Scientist: The target is a fimbrial protein from Stenotrophomonas: MKNRFIPHSLLALAFAGCSAMHVNASELKVSGSIHPSACELSVNGNEFTIPQQDLDKLPPDRSTELSTITLPGTVTCAFPARFGLQFADTATVDGGFDDIFHIYPSNDSSKSLGWYEVHLTNGQADAKSYPFARRKLDNNAMTLDNKVRSKDHDHVMVLAGGSTLSGARHATFDINITPSLKPRGEFDAVNEVDIVGQMVMELLYL

The starting nanobody, numbered sequentially along its chain, is: EVQLVESGGGVVQPGGSLRLSCVASRITVSNYLMAWYRQTPGNQRDWLATITPGGSTEYADSVKGRFTVSRDNAKNTVYLQMNSLRPEDTALYYCRDSANDYWGQGTLVTVSS

A model of the two together, with the target as the first chain:
């Protein structure tokens, strides 16, 4: 005669009490070509919001530089790859500056309330430290520079020697964001909206 | 409405000097990054120099040592002193602030023998 039953029932008691953490809905845009070395760019955040207490303290008649925000970034590849990073501002202000990003009300990316500057630091490729450089795409000329440009399609930011010559499987770096806001008296009425900065980051194979 | 008015352009021989002026209205120039750009026909605008609210300056490699950006807060004016001018400096010159969406008419500099 067939059959015996398994003697164990697993009774899982699930208790309420998990607060749903609201995950920031802003998605980091990561893009690249299909490539044998397949890489993933990961950044802990591509958007920041100016806290209300900082807005409440703004002087009416002078600009204010806020504390630097540091975001870690990584590139992880299946095999050693040569790569660089490009950055773009999400603001639609035709500012002409190519070395700043704009701060804007979340409901109107065409209205600049200030700017932020971005510097890359602590660059490592396969656990060795390398300086940042801007590399020209058409002739591979490089200039040591760790300042990120928001409108520079002719160049890519690289770890000079690390993500260039022999390439790297793993890279880490810090993204340093230094915001500045124009005088509070120069704001148009901005009620009940977040004041934000946002960028797009793109990985390019070399 | 914010306006930036560029002036001081003209015709000059190679090795000569010019000083450009950018007069601002409706903003205080010391509250912004202020920068100079130039444009040749058929090309994008090139960044040349920036002055920060704190007065620090930065220059493109192509003009470093020849051009100097400065500011007179009492006149609400930004300057570009251009020395040792070369024919390749011939362009339309513009100034910008770091937050407002405005391009003026620019001021033309011609360097020719």
């Amino acid at each position: 005669m067939k059959n015996r039953f398994i003697p164990h029932s697993l009774l899982a008691l699930a208790f309420a009490g998990c607060s749903a953490m609201h995950v920031n809905a802003s998605e980091l845009k990561v893009s690249g070509s299909i490539h044998p070395s397949a890489c993933e760019l990961s950044v802990n955040g591509n958007e920041f919001t100016i806290p209300q207490q900082d807005l409440d303290k703004l002087p009416p008649d002078r600009s204010t530089e806020l504390s630097t925000i540091t975001l870690p970034g990584t590139v992880t590849c299946a095999f050693p790859a040569r790569f660089g990073l490009q950055f773009a501002d999400t603001a639609t202000v035709d500012g002409g500056f190519d070395d700043i990003f704009h701060i804007y009300p979340s409901n109107d990316s065409s209205k600049s309330l200030g700017w932020y500057e971005v510097h890359l630091t602590n660059g490592q490729a396969d656990a060795k430290s390398y300086p940042f450089a801007r590399r020209k795409l058409d002739n591979n000329a490089m200039t040591l520079d760790n300042k990120v440009r928001s409108k520079d399609h002719d160049h890519v930011m690289v770890l000079a020697g690390g993500s260039t010559l022999s390439g790297a499987r793993h890279a880490t770096f810090d993204i340093n964001i230094t915001p500045s806001l124009k005088p509070r008296g120069e704001f148009d009425a901005v009620n009940e909206v977040d004041i934000v900065g946002q960028m797009v980051m793109e990985l390019l194979y070399l | 409405e914010v306006q930036l008015v560029e002036s001081g352009g003209g015709v000059v021989q190679p090795g000569g000097s010019l000083r450009l002026s950018c007069v601002a209205s409706r903003i205080t120039v010391s509250n912004y990054l202020m920068a100079w750009y130039r444009q040749t026909p058929g090309n994008q605008r090139d960044w040349l120099a920036t002055i920060t609210p704190g007065g620090s300056t930065e220059y493109a490699d192509s003009v470093k040592g020849r051009f100097t950006v400065s500011r007179d807060n009492a006149k609400n004016t930004v300057y570009l002193q251009m020395n040792s001018l070369r024919p390749e400096d011939t362009a339309l010159y513009y100034c910008r602030d770091s937050a407002n969406d405005y391009w003026g008419q620019g001021t033309l500099v011609t360097v020719s023998s």

Colleague: All structures and binding outcomes here come from computation, not measurement.

Scientist: What does T28I do in the binder's CDR1?

Colleague: Predicted affinity decreases sharply. T28 only grazes the target's E186, and the mutant has no reliable pose, so the contacts leave the drop unexplained.

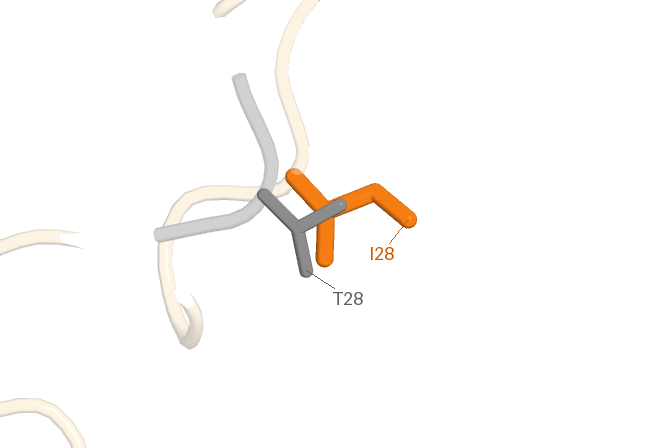
T28I, with the old side chain gray and the new one orange; target residues, blue in close-ups, are too distant to appear here. Throughout, dashed lines are the polar contacts of just the one model drawn; the description keeps to bonds found in a majority of the models.

Scientist: What about N31E/A99Y/D101N, spanning CDR1 and CDR3?

Colleague: Predicted affinity decreases. Originally, N31 hydrogen-bonds to the target's S63, A99's backbone bonds to target S112, and D101 lies against target V93 and D94. The mutant cannot be placed confidently, and no single substitution can be blamed.

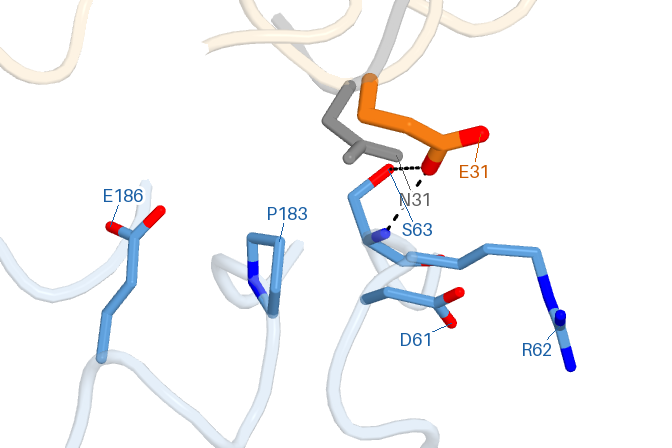
N31E with target D61, R62, S63, P183 and E186.

Scientist: And Y32I in CDR1?

Colleague: There is a large decrease in predicted affinity. The tyrosine rests against target W115 and K182 and hydrogen-bonds to E186. Isoleucine lacks the ring and hydroxyl, which may matter in this pose, though the mutant's own placement is uncertain.

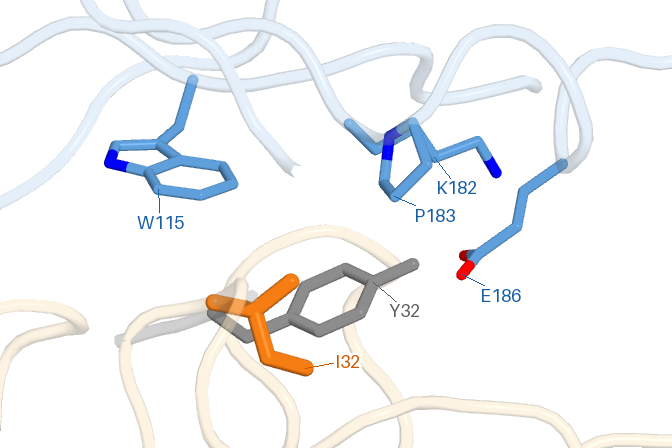
Y32I laid onto the earlier pose, with target W115, K182, P183 and E186.

Scientist: How does L33I/A35V/N100G fare?

Colleague: It decreases predicted affinity. Binder L33 and A35 both contact target F97, L33 also meets W115, and N100 in CDR3 brushes K182. Branching near the backbone could crowd the aromatic contacts, or glycine could loosen CDR3, but no dependable pose emerges.

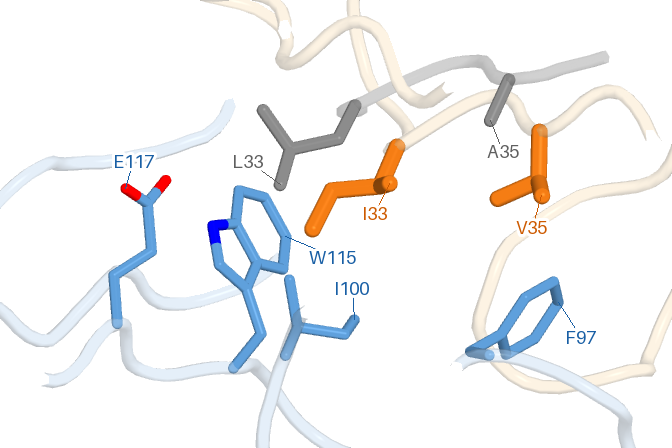
L33I and A35V with target F97, I100, W115 and E117.

Scientist: What happens with T52Y/E58D in CDR2, together with A99L?

Colleague: Predicted affinity increases, and the pose shifts. Where T52 had no lasting contact, tyrosine lies against target W115, E117 and K147, hydrogen-bonding to the lysine. E58 sat near the like-charged target D99, whereas D58 forms a salt bridge with R149, though it is near acidic D145. L99 trades alanine's backbone bond for packing against target S112, G114, W115 and K182. Any of these could contribute, and all carry forward in the working design.

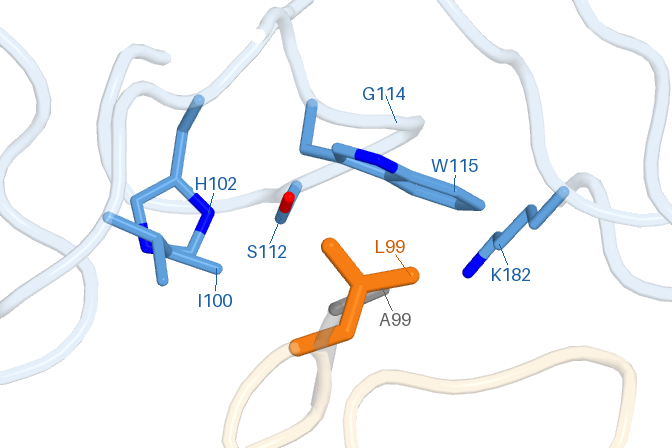
A99L with target I100, H102, S112, G114, W115 and K182.

Scientist: What does N31G do on that background?

Colleague: Predicted affinity decreases steeply. The asparagine hydrogen-bonds to the backbone of target D61 and S63 and nestles against R62 and P183. Glycine keeps only faint contact, suggesting that the side chain anchors CDR1 to this target loop.

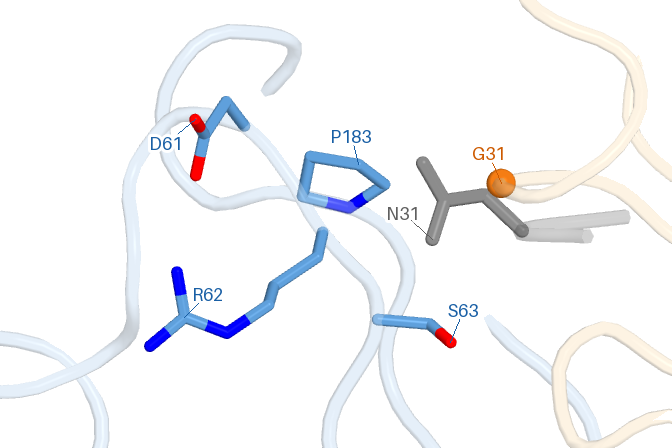
N31G with target D61, R62, S63 and P183.

Scientist: And T28I, now in the working design?

Colleague: Predicted affinity is essentially unchanged. Neither side chain engages the target steadily. The same substitution was costly in the starting design, so its effect seems to depend on the background. T28 stays.

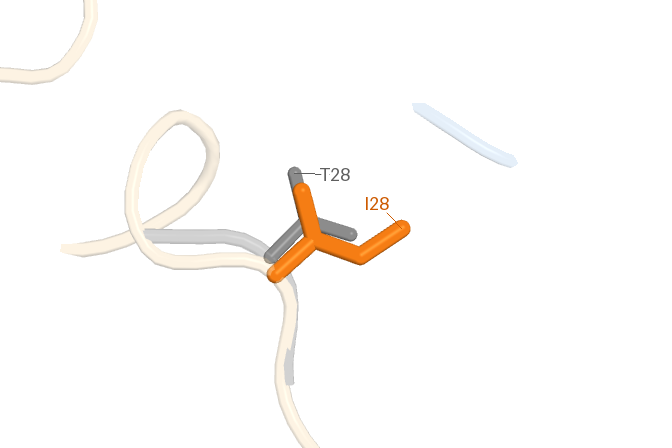
T28I, with no target residue close enough to draw.

Scientist: What comes of N31D/Y52T/D58E?

Colleague: A large decrease in predicted affinity. D31 keeps the bond to target S63 but loses the one to target D61. T52 gives up the tyrosine's contacts with target W115 and K147, only skimming E117. E58 retains the salt bridge to target R149, so the other substitutions are likelier causes, though neither is isolated.

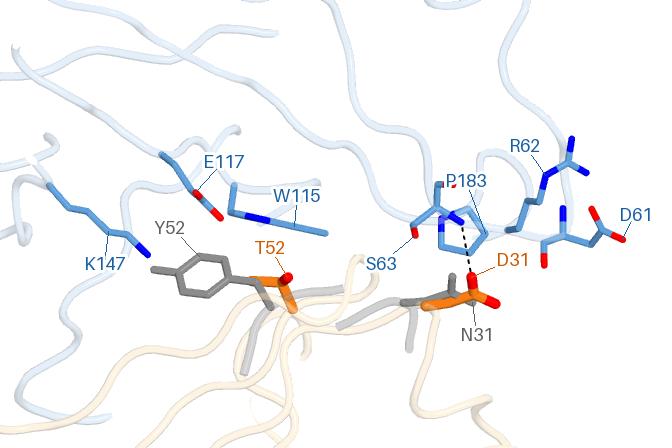
N31D and Y52T with target D61, R62, S63, W115, E117, K147 and P183.

Scientist: How about Y32W/S98N/D101L?

Colleague: Predicted affinity decreases. W32 adds target E186 to the tyrosine's K182 contact, and N98, like serine, makes only glancing contacts. L101 removes a like charge beside target D94 and reaches V93. Those changes look harmless, so the cost may lie elsewhere: binder N31 loses packing on target S63, and L99 on S112.

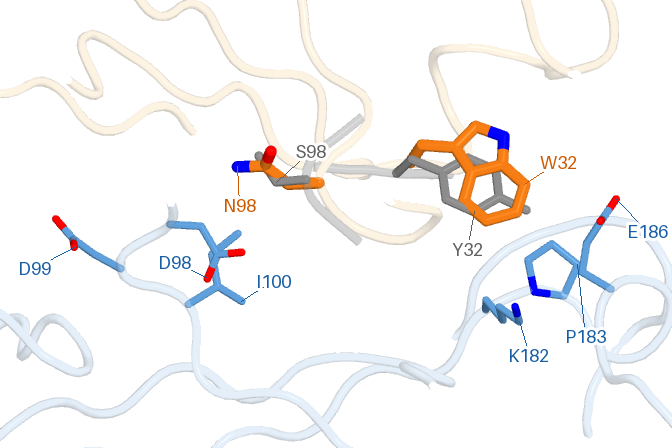
Y32W and S98N with target D98, D99, I100, K182, P183 and E186.

Scientist: What does L99V do in CDR3?

Colleague: It increases predicted affinity and joins the working design. Leucine touches target S112, G114, W115 and K182, while valine keeps only W115, and binder D101 gains contact with target V93. Contacts alone hardly explain the gain; perhaps the compact side chain lets CDR3 sit more comfortably.

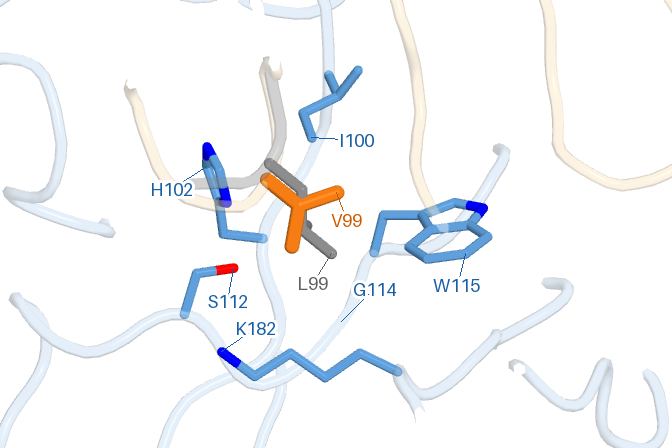
L99V with target I100, H102, S112, G114, W115 and K182.

Scientist: And S98D next door?

Colleague: Predicted affinity decreases markedly. Serine lies against target I100, while aspartate meets F97 instead, and binder D58 loses its salt bridge to R149. A negative charge near the target's acidic D98 and D99 plausibly unsettles the interface.

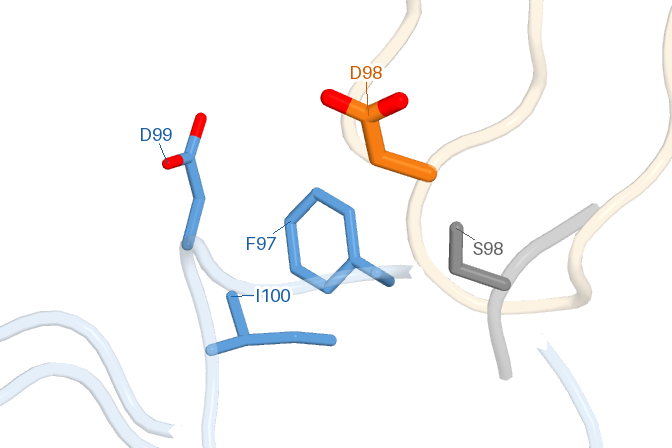
S98D with target F97, D99 and I100.

Scientist: What about P53Y in CDR2?

Colleague: Here predicted affinity decreases greatly. Proline sits against target W115 and restricts the backbone beside binder Y52. Tyrosine may be too bulky or may change the loop's shape, but the mutant's pose is too uncertain to say.

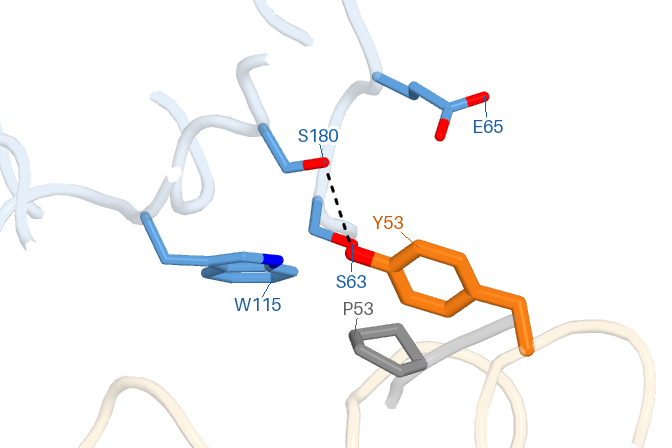
P53Y with target S63, E65, W115 and S180.

Scientist: How does Y32V turn out?

Colleague: Predicted affinity holds about level, and Y32 stays. Valine only brushes target W115 and E186, giving up tyrosine's K182 packing and E186 hydrogen bond. Those contacts appear dispensable here, although isoleucine was costly in the starting design.

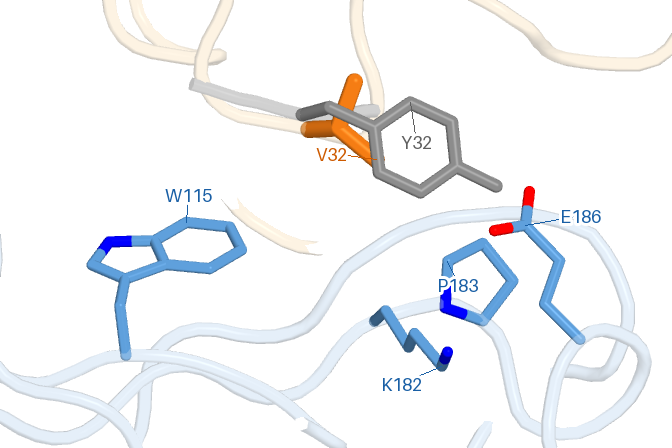
Y32V with target W115, K182, P183 and E186.

Scientist: And N31P?

Colleague: It brings a sharp decrease in predicted affinity. Proline still contacts target R62 and P183 and has a backbone bond to S63, but it cannot replace the amide's bonds to the target backbone at D61 and S63. As with glycine, losing those bonds is a likely cause.

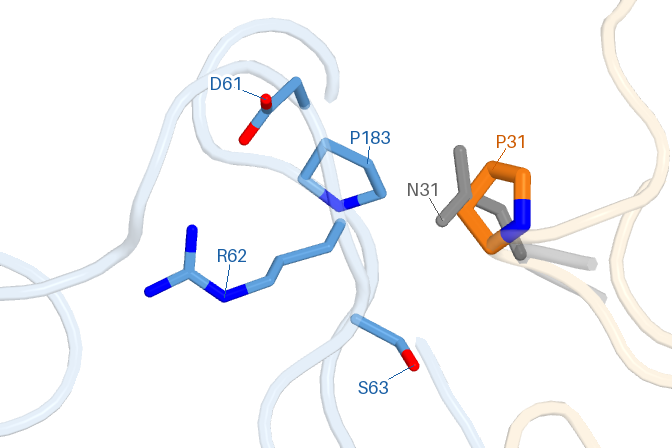
N31P with target D61, R62, S63 and P183.

Scientist: What does R96Y do at the base of CDR3?

Colleague: Predicted affinity decreases substantially, with no trustworthy pose. Arginine lies against target D94, in a loop rich in aspartates. Tyrosine removes a positive charge that probably suits that surface.

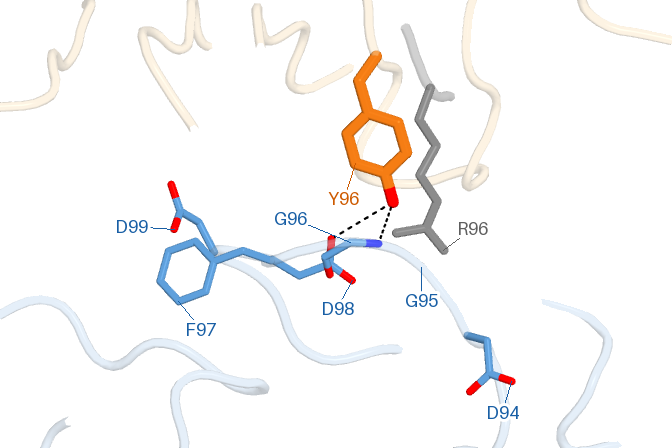
R96Y with the target loop from D94 to D99.

Scientist: What about L33P in CDR1?

Colleague: Predicted affinity increases strongly, and the working design takes it on. Proline contacts target I100 and W115, just as leucine does, while binder Y52 gains I100 and V99 gains S112. The small, rigid ring may steady CDR1 and let its neighbors settle closer.

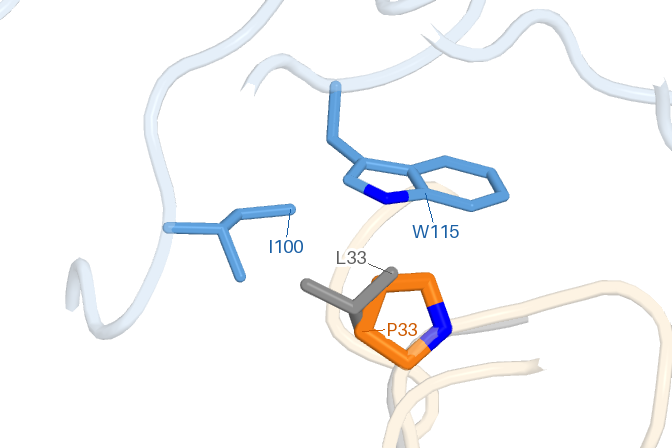
L33P with target I100 and W115.

Scientist: And T50L in CDR2?

Colleague: Predicted affinity barely moves, so T50 stays. Leucine swaps threonine's hydrogen bond to target D99 for packing against I100, and binder Y52 loses its bond to K147. The gains and losses may roughly cancel.

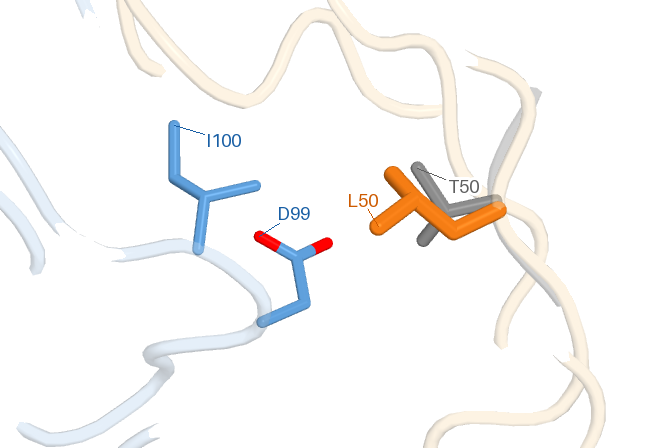
T50L with target D99 and I100.

Scientist: Which design comes out best overall?

Colleague: The one carrying L33P/T52Y/E58D/A99V, with a confidently modelled interface and predicted affinity far above the start: EVQLVESGGGVVQPGGSLRLSCVASRITVSNYPMAWYRQTPGNQRDWLATIYPGGSTDYADSVKGRFTVSRDNAKNTVYLQMNSLRPEDTALYYCRDSVNDYWGQGTLVTVSS

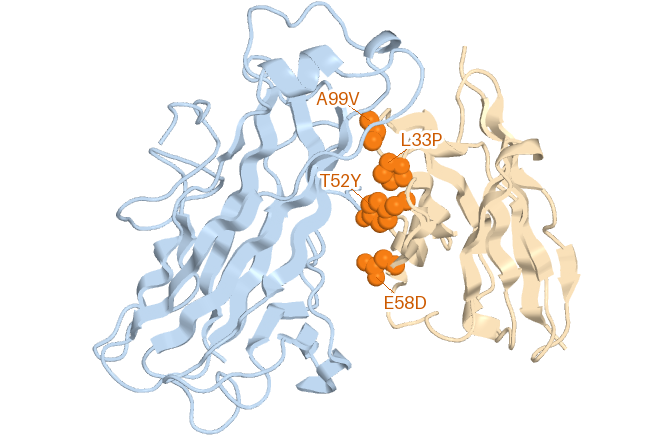
The final complex, target pale blue and binder pale orange, with side chains that differ from the start as orange spheres.

Scientist: What does this target want from a binder?

Colleague: The predictions favor compact nonpolar side chains around target W115 and I100: binder P33, P53 and V99. Y52 spans that patch and bonds to target K147, though its benefit is never isolated. At the edges, they favor N31's amide against the target backbone at D61 and S63, and an acid at binder position 58 facing R149.

The target's acidic loop appears to suit positive and neutral polar partners. In the final model, binder R96 forms salt bridges with D94 and D99, while Y37, T50 and S98 hydrogen-bond to target D99, and framework residues Y37, R45 and W103 surround target F97.

The predictions argue against glycine or proline at binder position 31, tyrosine at 53 or 96, and aspartate at 98. Positions 28, 32 and 50 tolerate the single substitutions tried in later designs, but isoleucine at 28 or 32 is costly in the starting one, so that tolerance may not transfer between poses.